The binder covers a largely hydrophobic patch on a FAS1-like dehydratase domain-containing protein from Pseudomonadota. Helices supply most of this surface, with aromatic rings from a strand alongside, and the 63-residue minibinder lays three strands across it. All structures and binding outcomes here are computed rather than measured.

Target sequence: MNATPTPAELSDAEVERFLAGMVGPAGRPERMAIEAGAARRMALALDNHDPVHYDREVALSRGYRGVVAPWPLLWLVYFTCNDPDVHHDFPFGKALVHGQDGYEFFEPMIVGDVVTMRMEIVEARLKHGKSGRLGQIVERRSFVNQYGQLCANLTTTLFRR

Starting binder: MITYDIIFIKAKDEEDAEKIIKEFKEKGITPFGLPLEEYKIAPFPIKGKEIGILLVKEKEEEQ

Predicted complex (target, then binder):
Amino acid sequence: MNATPTPAELSDAEVERFLAGMVGPAGRPERMAIEAGAARRMALALDNHDPVHYDREVALSRGYRGVVAPWPLLWLVYFTCNDPDVHHDFPFGKALVHGQDGYEFFEPMIVGDVVTMRMEIVEARLKHGKSGRLGQIVERRSFVNQYGQLCANLTTTLFRR
Amino acid sequence: MITYDIIFIKAKDEEDAEKIIKEFKEKGITPFGLPLEEYKIAPFPIKGKEIGILLVKEKEEEQ
């Protein structure tokens, strides 16, 4: 609705109020099926030759439900499921800088699973850097399989300027 | 426990991805100045023509 104001036009208090309002569940939950080809391509690209990522009988013999996707495949789920419109009303400029990530791993993602990603903004703070004001946004994404089991949490820190 | 240091870059298409990867290999460093050889490079298709590029380093997390 409103034009995006420049950082110089908003007081620190106004920015902090907007940021505080961002905290909470955000975006639409979306889901993706874990495909064997994707798991295999990721494992090969990572030079990971553990047969658990390729061979169903080996995976079953080790107690898994099927072929195990390597954990970095989480990022394919991210890119497939992420809602790009979450920050469209941000009061700063258009730059988005990706910072560090944190991972928590629980149940493996198994080929054939349908994994749902949900996102929450858990922290949004005003920071003052050398080049001016920054919005620091911490997002947490949960990845849950079709059985309701938590597979992973991904925490990302982003900066808007 | 195994965790990761992952840098991701989104490329517009395969040609852009190849250019980006070539630049990383020529420079020998990540965008954050760390030795590229410590990272595996994993390109993968995403939506449309876009390519995701992961630079992946496995780490052991202290318990």
């Amino acid at each position: 609705m409103n034009a995006t104001p420049t950082p110089a036009e908003l007081s620190d208090a106004e920015v902090e109020r907007f940021l505080a309002g961002m905290v909470g569940p955000a975006g639409r939950p979306e889901r993706m099926a874990i495909e064997a080809g994707a798991a295999r391509r990721m494992a090969l690209a990572l030079d990971n030759h553990d047969p658990v990522h390729y061979d169903r009988e080996v995976a079953l013999s080790r107690g898994y439900r099927g072929v195990v996707a390597p954990w970095p495949l989480l990022w394919l789920v991210y890119f497939t499921c992420n809602d790009p419109d979450v920050h469209h009303d941000f009061p700063f400029g258009k730059a988005l800088v990706h910072g560090q990530d944190g991972y928590e791993f629980f149940e493996p993602m198994i080929v054939g699973d349908v994994v749902t990603m949900r996102m929450e903004i858990v922290e949004a703070r005003l920071k003052h850097g050398k080049s001016g004001r920054l919005g620091q946004i911490v997002e947490r994404r949960s990845f849950v399989n079709q059985y309701g089991q938590l597979c992973a949490n991904l925490t990302t820190t982003l900066f808007r300027r | 426990m195994i965790t990761y240091d992952i840098i991701f870059i989104k490329a517009k298409d395969e040609e852009d991805a190849e250019k980006i990867i070539k630049e990383f290999k020529e420079k020998g460093i990540t965008p954050f100045g760390l030795p590229l050889e410590e990272y595996k490079i994993a390109p993968f298709p995403i939506k449309g023509k876009e390519i995701g590029i992961l630079l992946v380093k496995e780490k052991e997390e202290e318990q």

Each round mutates the incumbent, the best design so far, and is judged against it.

## Round 1: Ile6Arg, Lys40Tyr, Val56Ile

The binder's Ile6 rests against target Pro72, Trp75 and Tyr103, its Lys40 against Leu46, and its Val56 against Leu46 and Pro72. Would dropping Ile6Arg, Lys40Tyr and Val56Ile mean missing a better binder?

No, predicted binding falls sharply. No reliable pose emerges. Burying arginine's charge among hydrophobic residues is a plausible cause, but these mutations aren't separated here.

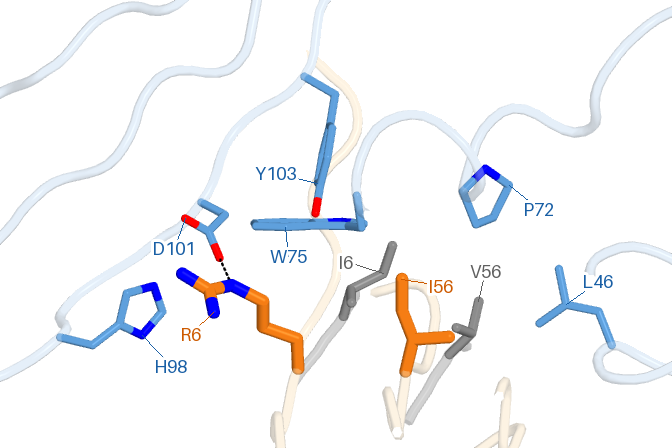
Ile6Arg and Val56Ile, with old side chains in gray, new ones in orange, and target residues including Leu46, Pro72 and Trp75 in blue. Each close-up shows one of several predicted models, with close polar atoms joined by dashes; the text goes by what most predictions agree on, which may be fewer bonds.

## Round 2: Phe44Tyr

Phe44, on the binder's second strand, touches target Met42, Leu76 and Phe79. Is Phe44Tyr likely to harm binding?

Yes, the predicted harm is large, and the binder can't be placed with confidence. Tyrosine adds only a hydroxyl, which may find neither room nor a hydrogen-bond partner in this greasy spot.

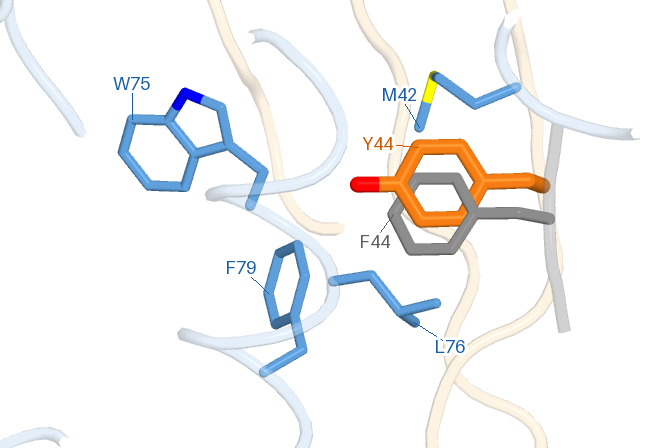
Phe44Tyr with target Met42, Trp75, Leu76 and Phe79.

## Round 3: Val56Ile

Val56, on the binder's third strand, meets target Leu46 and Pro72. Would Val56Ile alone be a gain or a loss?

A predicted loss. The pose is too uncertain to show why, though the extra carbon may fit poorly in the starting interface.

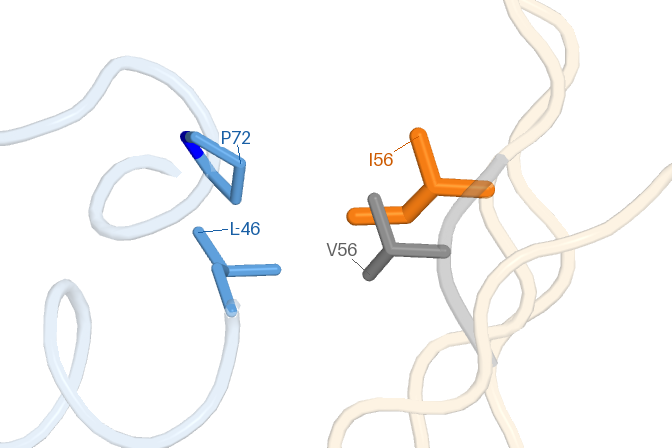
Val56Ile with target Leu46 and Pro72.

## Round 4: Leu54Ile

The binder's Leu54 lies against target Met42 and Trp75. Which way does affinity move with Leu54Ile?

Downward, in the prediction, with no dependable pose to inspect. Isoleucine is the same size but branches nearer the backbone, so shape probably matters here.

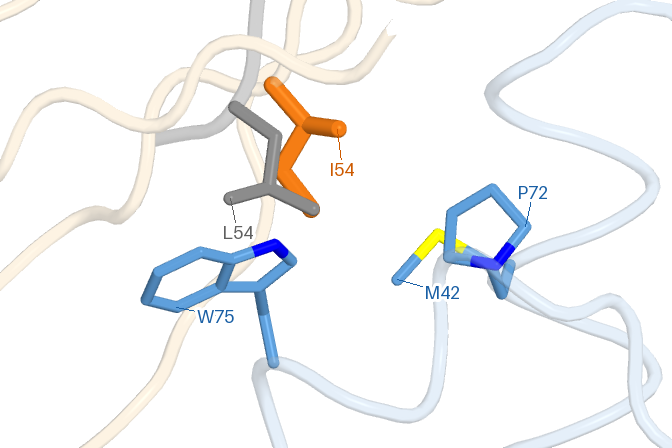
Leu54Ile with target Met42, Pro72 and Trp75.

## Round 5: Ile6Val, Phe8Ala, Val56Ile

The binder's Ile6 touches target Pro72, Trp75 and Tyr103, its Phe8 touches Trp75, Phe79 and His98, and its Val56 touches Leu46 and Pro72. Is binding lost with Ile6Val, Phe8Ala and Val56Ile?

No, predicted binding improves, and all three enter the incumbent. Val6 keeps target Trp75 and Tyr103, Ala8 keeps Trp75 and Phe79, and Ile56 keeps Pro72. Binder Ala42 gains target Ala45, while binder Tyr4 leaves Pro72. Since Val56Ile alone is unfavorable, the trimmed first strand may let the sheet settle differently and accommodate it.

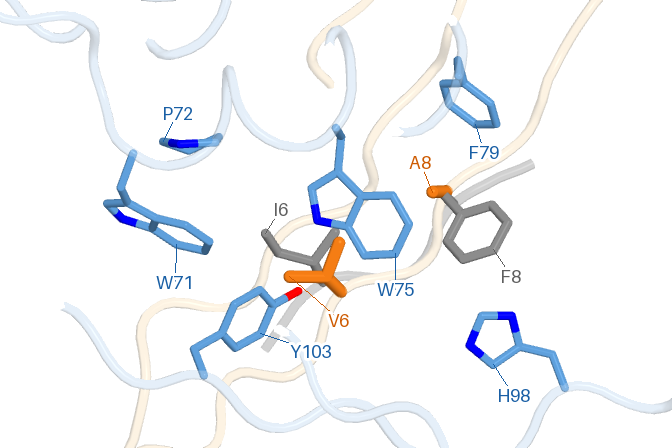
Ile6Val and Phe8Ala with target residues including Trp75, Phe79 and Tyr103.

## Round 6: Lys10Gln, Ala42Val, Leu54Val

The binder's Lys10 meets target Phe79, its Ala42 meets Ala45 and Leu46, and its Leu54 meets Met42 and Trp75. Would skipping Lys10Gln, Ala42Val and Leu54Val mean overlooking a better binder?

No, modelled binding declines. Gln10 retains target Phe79, Val42 touches Met42 and Ala45, and Val54 trades Met42 for Phe79. Binder Tyr4 regains Pro72, but binder Lys40 loses a hydrogen bond to the target's Leu46 backbone. That loss, or again replacing leucine at 54, could contribute.

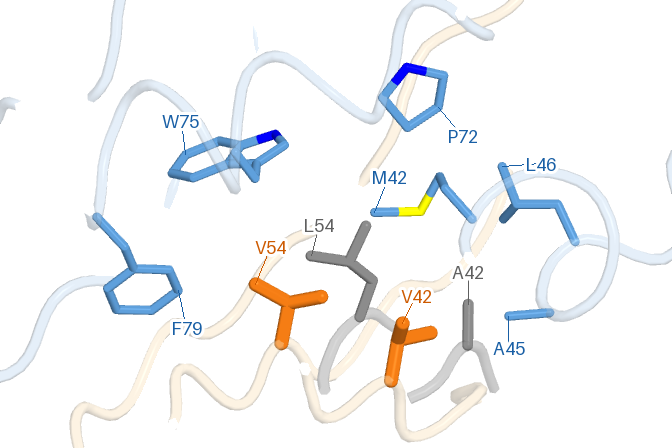
Ala42Val and Leu54Val with target residues including Met42, Ala45, Trp75 and Phe79.

## Round 7: Lys40Arg

The binder's Lys40 leans on target Leu46 and hydrogen-bonds to its backbone. Is Lys40Arg likely to be harmful?

Yes, weaker binding is expected. Arginine keeps both interactions and the positive charge, so the contacts don't explain the decline.

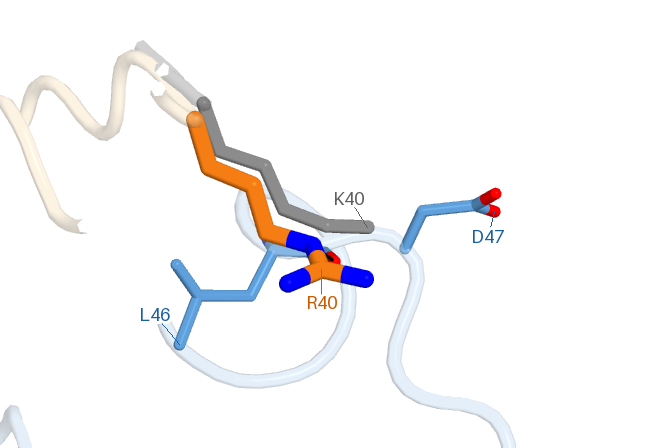
Lys40Arg with target Leu46 and Asp47.

## Round 8: Gly52Leu

Gly52, on the binder's third strand, only grazes target Phe79. Would Gly52Leu be a gain or a loss?

A predicted gain, and it joins the incumbent. Leu52 reaches target Leu76 and Phe79, probably filling hydrophobic space that glycine leaves empty. The pose also shifts: binder Thr3 meets target Tyr103, while binder Tyr4 touches Pro72 and forms a backbone hydrogen bond to Tyr103. In exchange, the binder's Ala8 leaves target Trp75, its Lys10 leaves Phe79, and its Lys40 loses the hydrogen bond to Leu46.

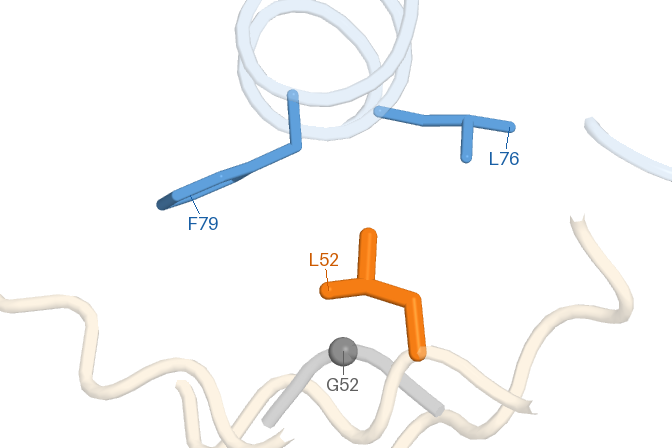
Gly52Leu with target Leu76 and Phe79.

## Round 9: Ile56Val

The binder's Ile56 now sits among target Met42, Leu46 and Pro72. Where does affinity go with Ile56Val, which restores the starting residue?

Steeply downward, by prediction. Valine keeps Leu46 and Pro72 but misses Met42, and binder Met1 picks up target Phe105. The preference from round 3 has reversed, suggesting that isoleucine's extra reach pays only once the surrounding interface has changed.

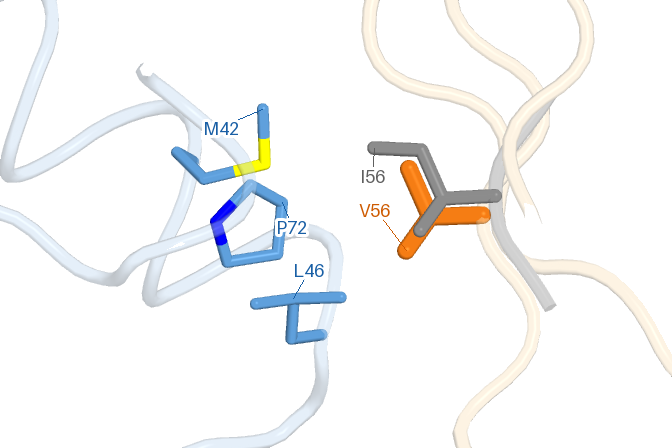
Ile56Val with target Met42, Leu46 and Pro72.

## Round 10: Gln63Asn

Gln63, at the binder's C-terminus, has no lasting contact with the target. Is binding lost with Gln63Asn?

No, predicted binding is about the same, and the incumbent stays. Asparagine finds no steady partner either, which probably explains why shortening the side chain matters so little.

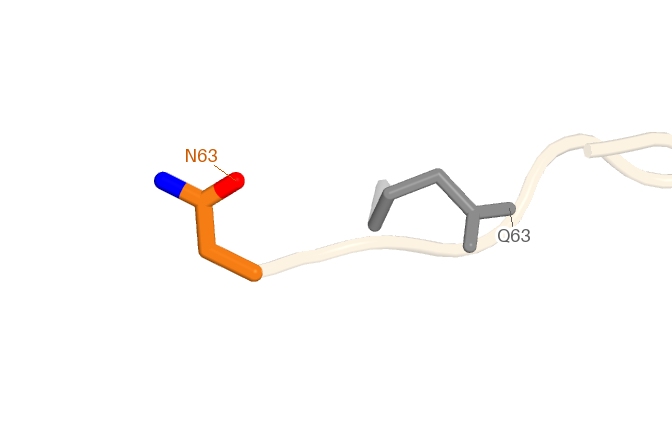
Gln63Asn, with the old binder laid onto the new pose and no target residue close enough to draw.

## Round 11: Ile56Phe

Ile56Phe puts a ring where the binder's isoleucine meets target Met42, Leu46 and Pro72. Would leaving it out mean missing a better binder?

No, computed binding is far weaker. Phe56 trades target Pro72 for Trp75, binder Leu54 moves from Trp75 to Leu76, and binder Tyr4 loses its backbone hydrogen bond to Tyr103. The ring seems too bulky to fit without disturbing its neighbors.

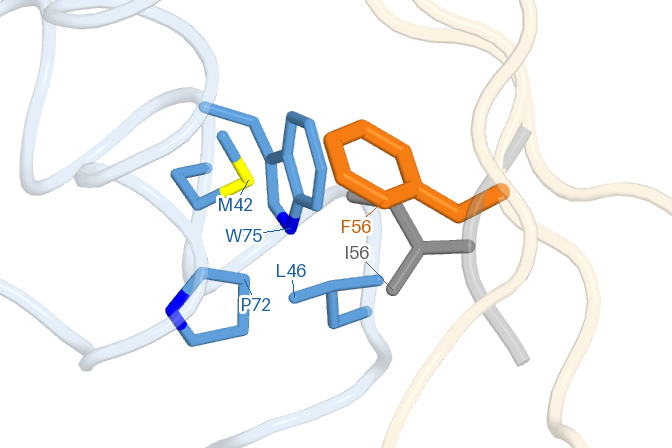
Ile56Phe with target Met42, Leu46, Pro72 and Trp75.

## Round 12: Val6Trp, Pro43Glu, Ile56Met

The binder's Val6 touches target Trp75, its Pro43 backbone hydrogen-bonds to Arg41, and its Ile56 contacts Met42, Leu46 and Pro72. Are Val6Trp, Pro43Glu and Ile56Met likely to hurt binding?

Yes, the predicted damage is severe. Trp6 adds target Phe79, Glu43 keeps the backbone bond, and Met56 loses Pro72. Binder Met1 gains target Phe105, and binder Tyr4 gains Leu46 but loses its hydrogen bond to Tyr103. Crowding at 6 or a poorer fit at 56 could be responsible.

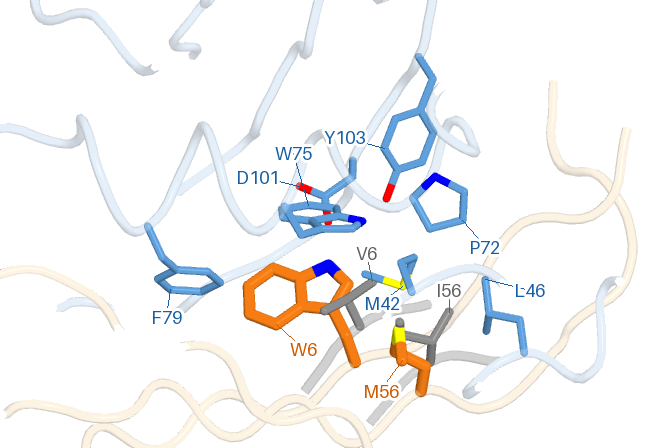
Val6Trp and Ile56Met with target residues including Met42, Pro72, Trp75 and Phe79.

## Round 13: Ala8Gln

The binder's Ala8 touches target Phe79. Would Ala8Gln be a gain or a loss?

Neither, in the prediction, so alanine stays. Gln8 contacts target Tyr78 instead, while Phe79 gains binder Lys10 and Ile46 and loses Leu54. These exchanges may roughly cancel.

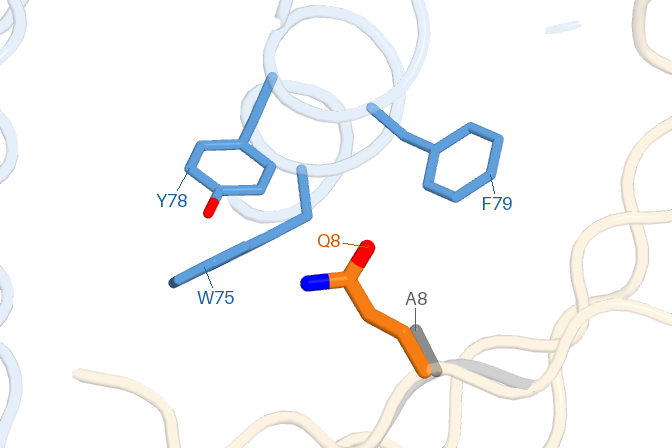
Ala8Gln with target Trp75, Tyr78 and Phe79.

## Round 14: Ala42Met

The binder's Ala42 faces the target's Met42. Which way does affinity move with Ala42Met?

Predicted affinity drops a long way. The new methionine touches target Met42, Ala45 and Leu46, so lost contacts aren't the explanation. A long side chain may simply crowd the place where strand meets helix.

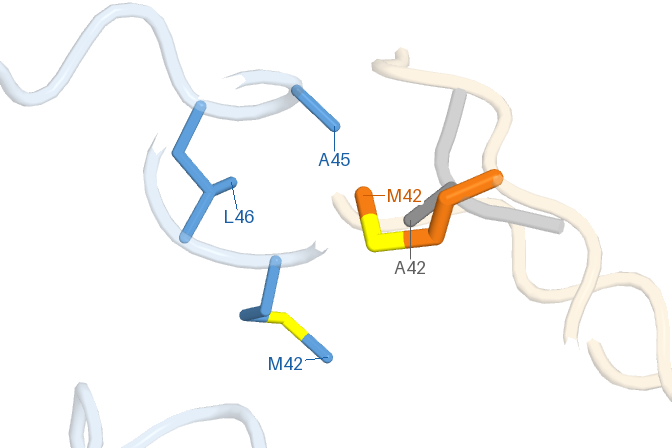
Binder mutation Ala42Met with target Met42, Ala45 and Leu46.

## Round 15: Thr3Ser

Thr3, on the binder's first strand, rests on target Tyr103. Is binding lost with Thr3Ser?

Yes, modelled binding declines, although serine still touches Tyr103. Threonine's methyl group may cover the ring better, and its branching tends to favor a strand.

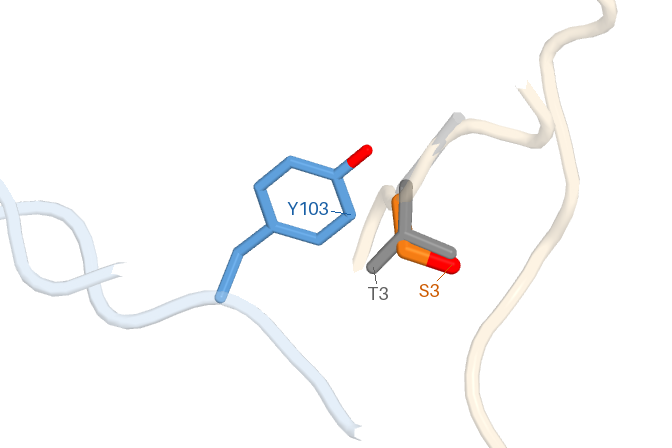
Thr3Ser with target Tyr103.

## Round 16: Pro43Val

Pro43, on the binder's second strand, makes a backbone hydrogen bond to target Arg41. Would dropping Pro43Val mean missing a better binder?

Yes, it is predicted to bind better and becomes the incumbent. Val43 only brushes Arg41, and binder Leu54 loses target Phe79, so the contacts don't account for the gain. Valine suits a strand much better than proline does and may steady the sheet beside binder Phe44.

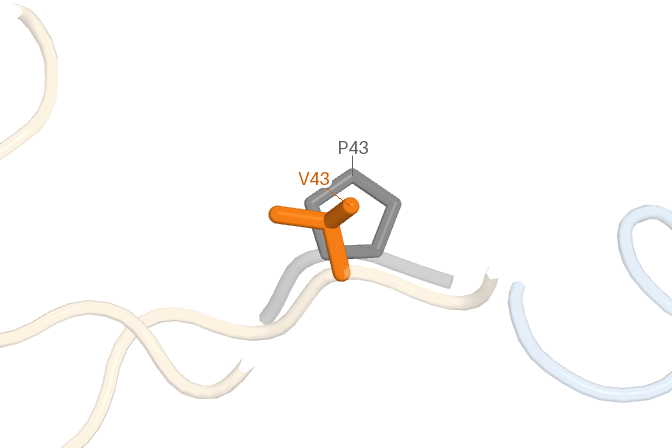
Pro43Val, with no target residue near enough to draw.

## Round 17: Leu34Lys

Leu34 lies in a binder loop with no consistent target contact. Is Leu34Lys likely to harm binding?

No, it is predicted to be neutral and isn't carried forward. Lysine also stays off the target, so its charge probably has little to act on.

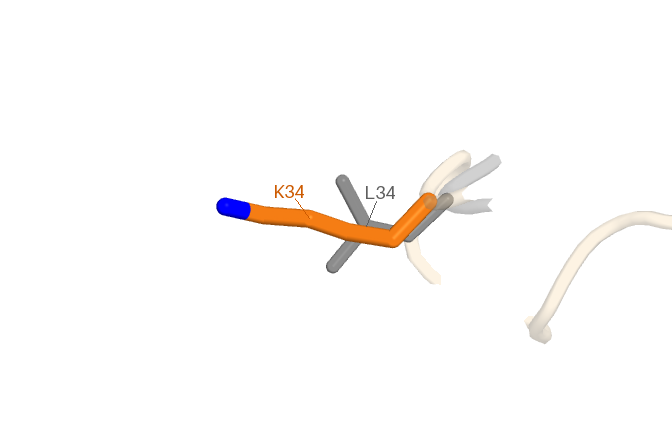
Leu34Lys, with no target residue within drawing range.

## Round 18: Phe24His, Leu34Lys, Gln63Asn

The binder's Phe24 is in a helix, its Leu34 and Gln63 are in loops, and none steadily touches the target. Would Phe24His, Leu34Lys and Gln63Asn together be a gain or a loss?

Neither: computed binding is about level, and the incumbent stands. The replacements make no steady target contacts either, which fits their lack of effect.

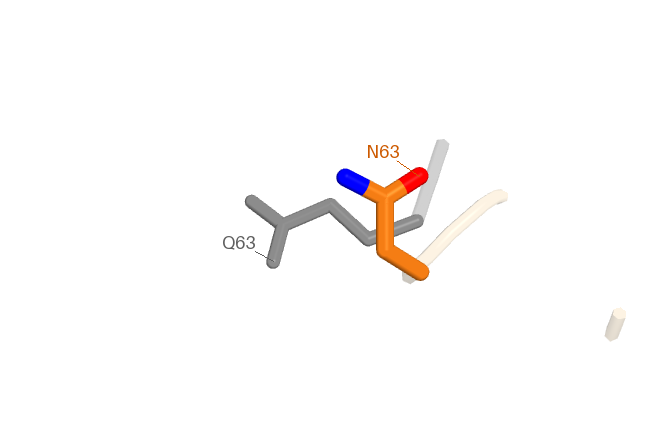
Gln63Asn, with no target residue close enough to show.

## What this target wants

The best design is the one from round 16, carrying Ile6Val, Phe8Ala, Pro43Val, Gly52Leu and Val56Ile. It is predicted to bind far better than the start, with a confidently modelled interface.

Final binder: MITYDVIAIKAKDEEDAEKIIKEFKEKGITPFGLPLEEYKIAVFPIKGKEILILLIKEKEEEQ

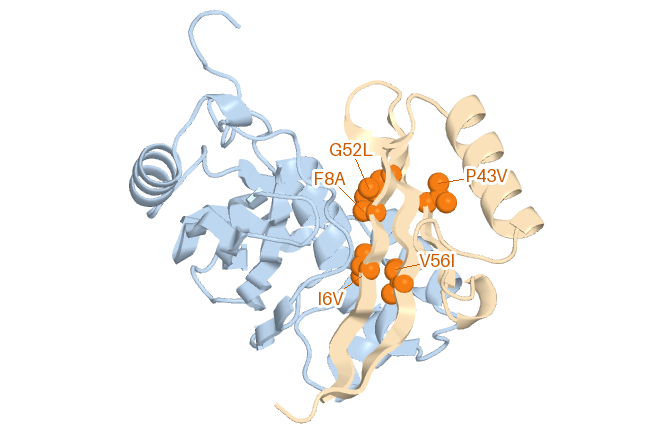
The final complex, with the target in pale blue, the binder in pale orange, and side chains that differ from the start as orange spheres.

The predictions favor a sheet with a closely fitted hydrophobic face. Binder Phe44 nestles among target Ala38, Arg41, Met42, Leu73 and Leu76. On the third strand, leucine at 52 covers target Leu76 and Phe79, leucine at 54 meets Trp75, and isoleucine at 56 spans Met42, Leu46 and Pro72. In the remodelled interface, both valine and phenylalanine fare much worse at 56.

On the first strand, threonine is favored over serine at 3, against target Tyr103. Binder Tyr4, never mutated, touches target Trp71, Pro72, Tyr103 and Phe105 and makes a backbone hydrogen bond to Tyr103. Valine at 6 and alanine at 8, introduced together, suit target Trp75 and Phe79, though 8 also accepts glutamine. The second strand does best with lysine at 40, a small alanine at 42, and valine in place of proline at 43.

The predictions argue against a hydroxyl on the ring at 44, bulk at 42 or 56, and branching near the backbone at 54. Arginine and tryptophan at 6 are also suspect, though each appears only alongside other mutations. Changes at binder positions 24, 34 and 63, away from the interface, leave predicted binding about where it is.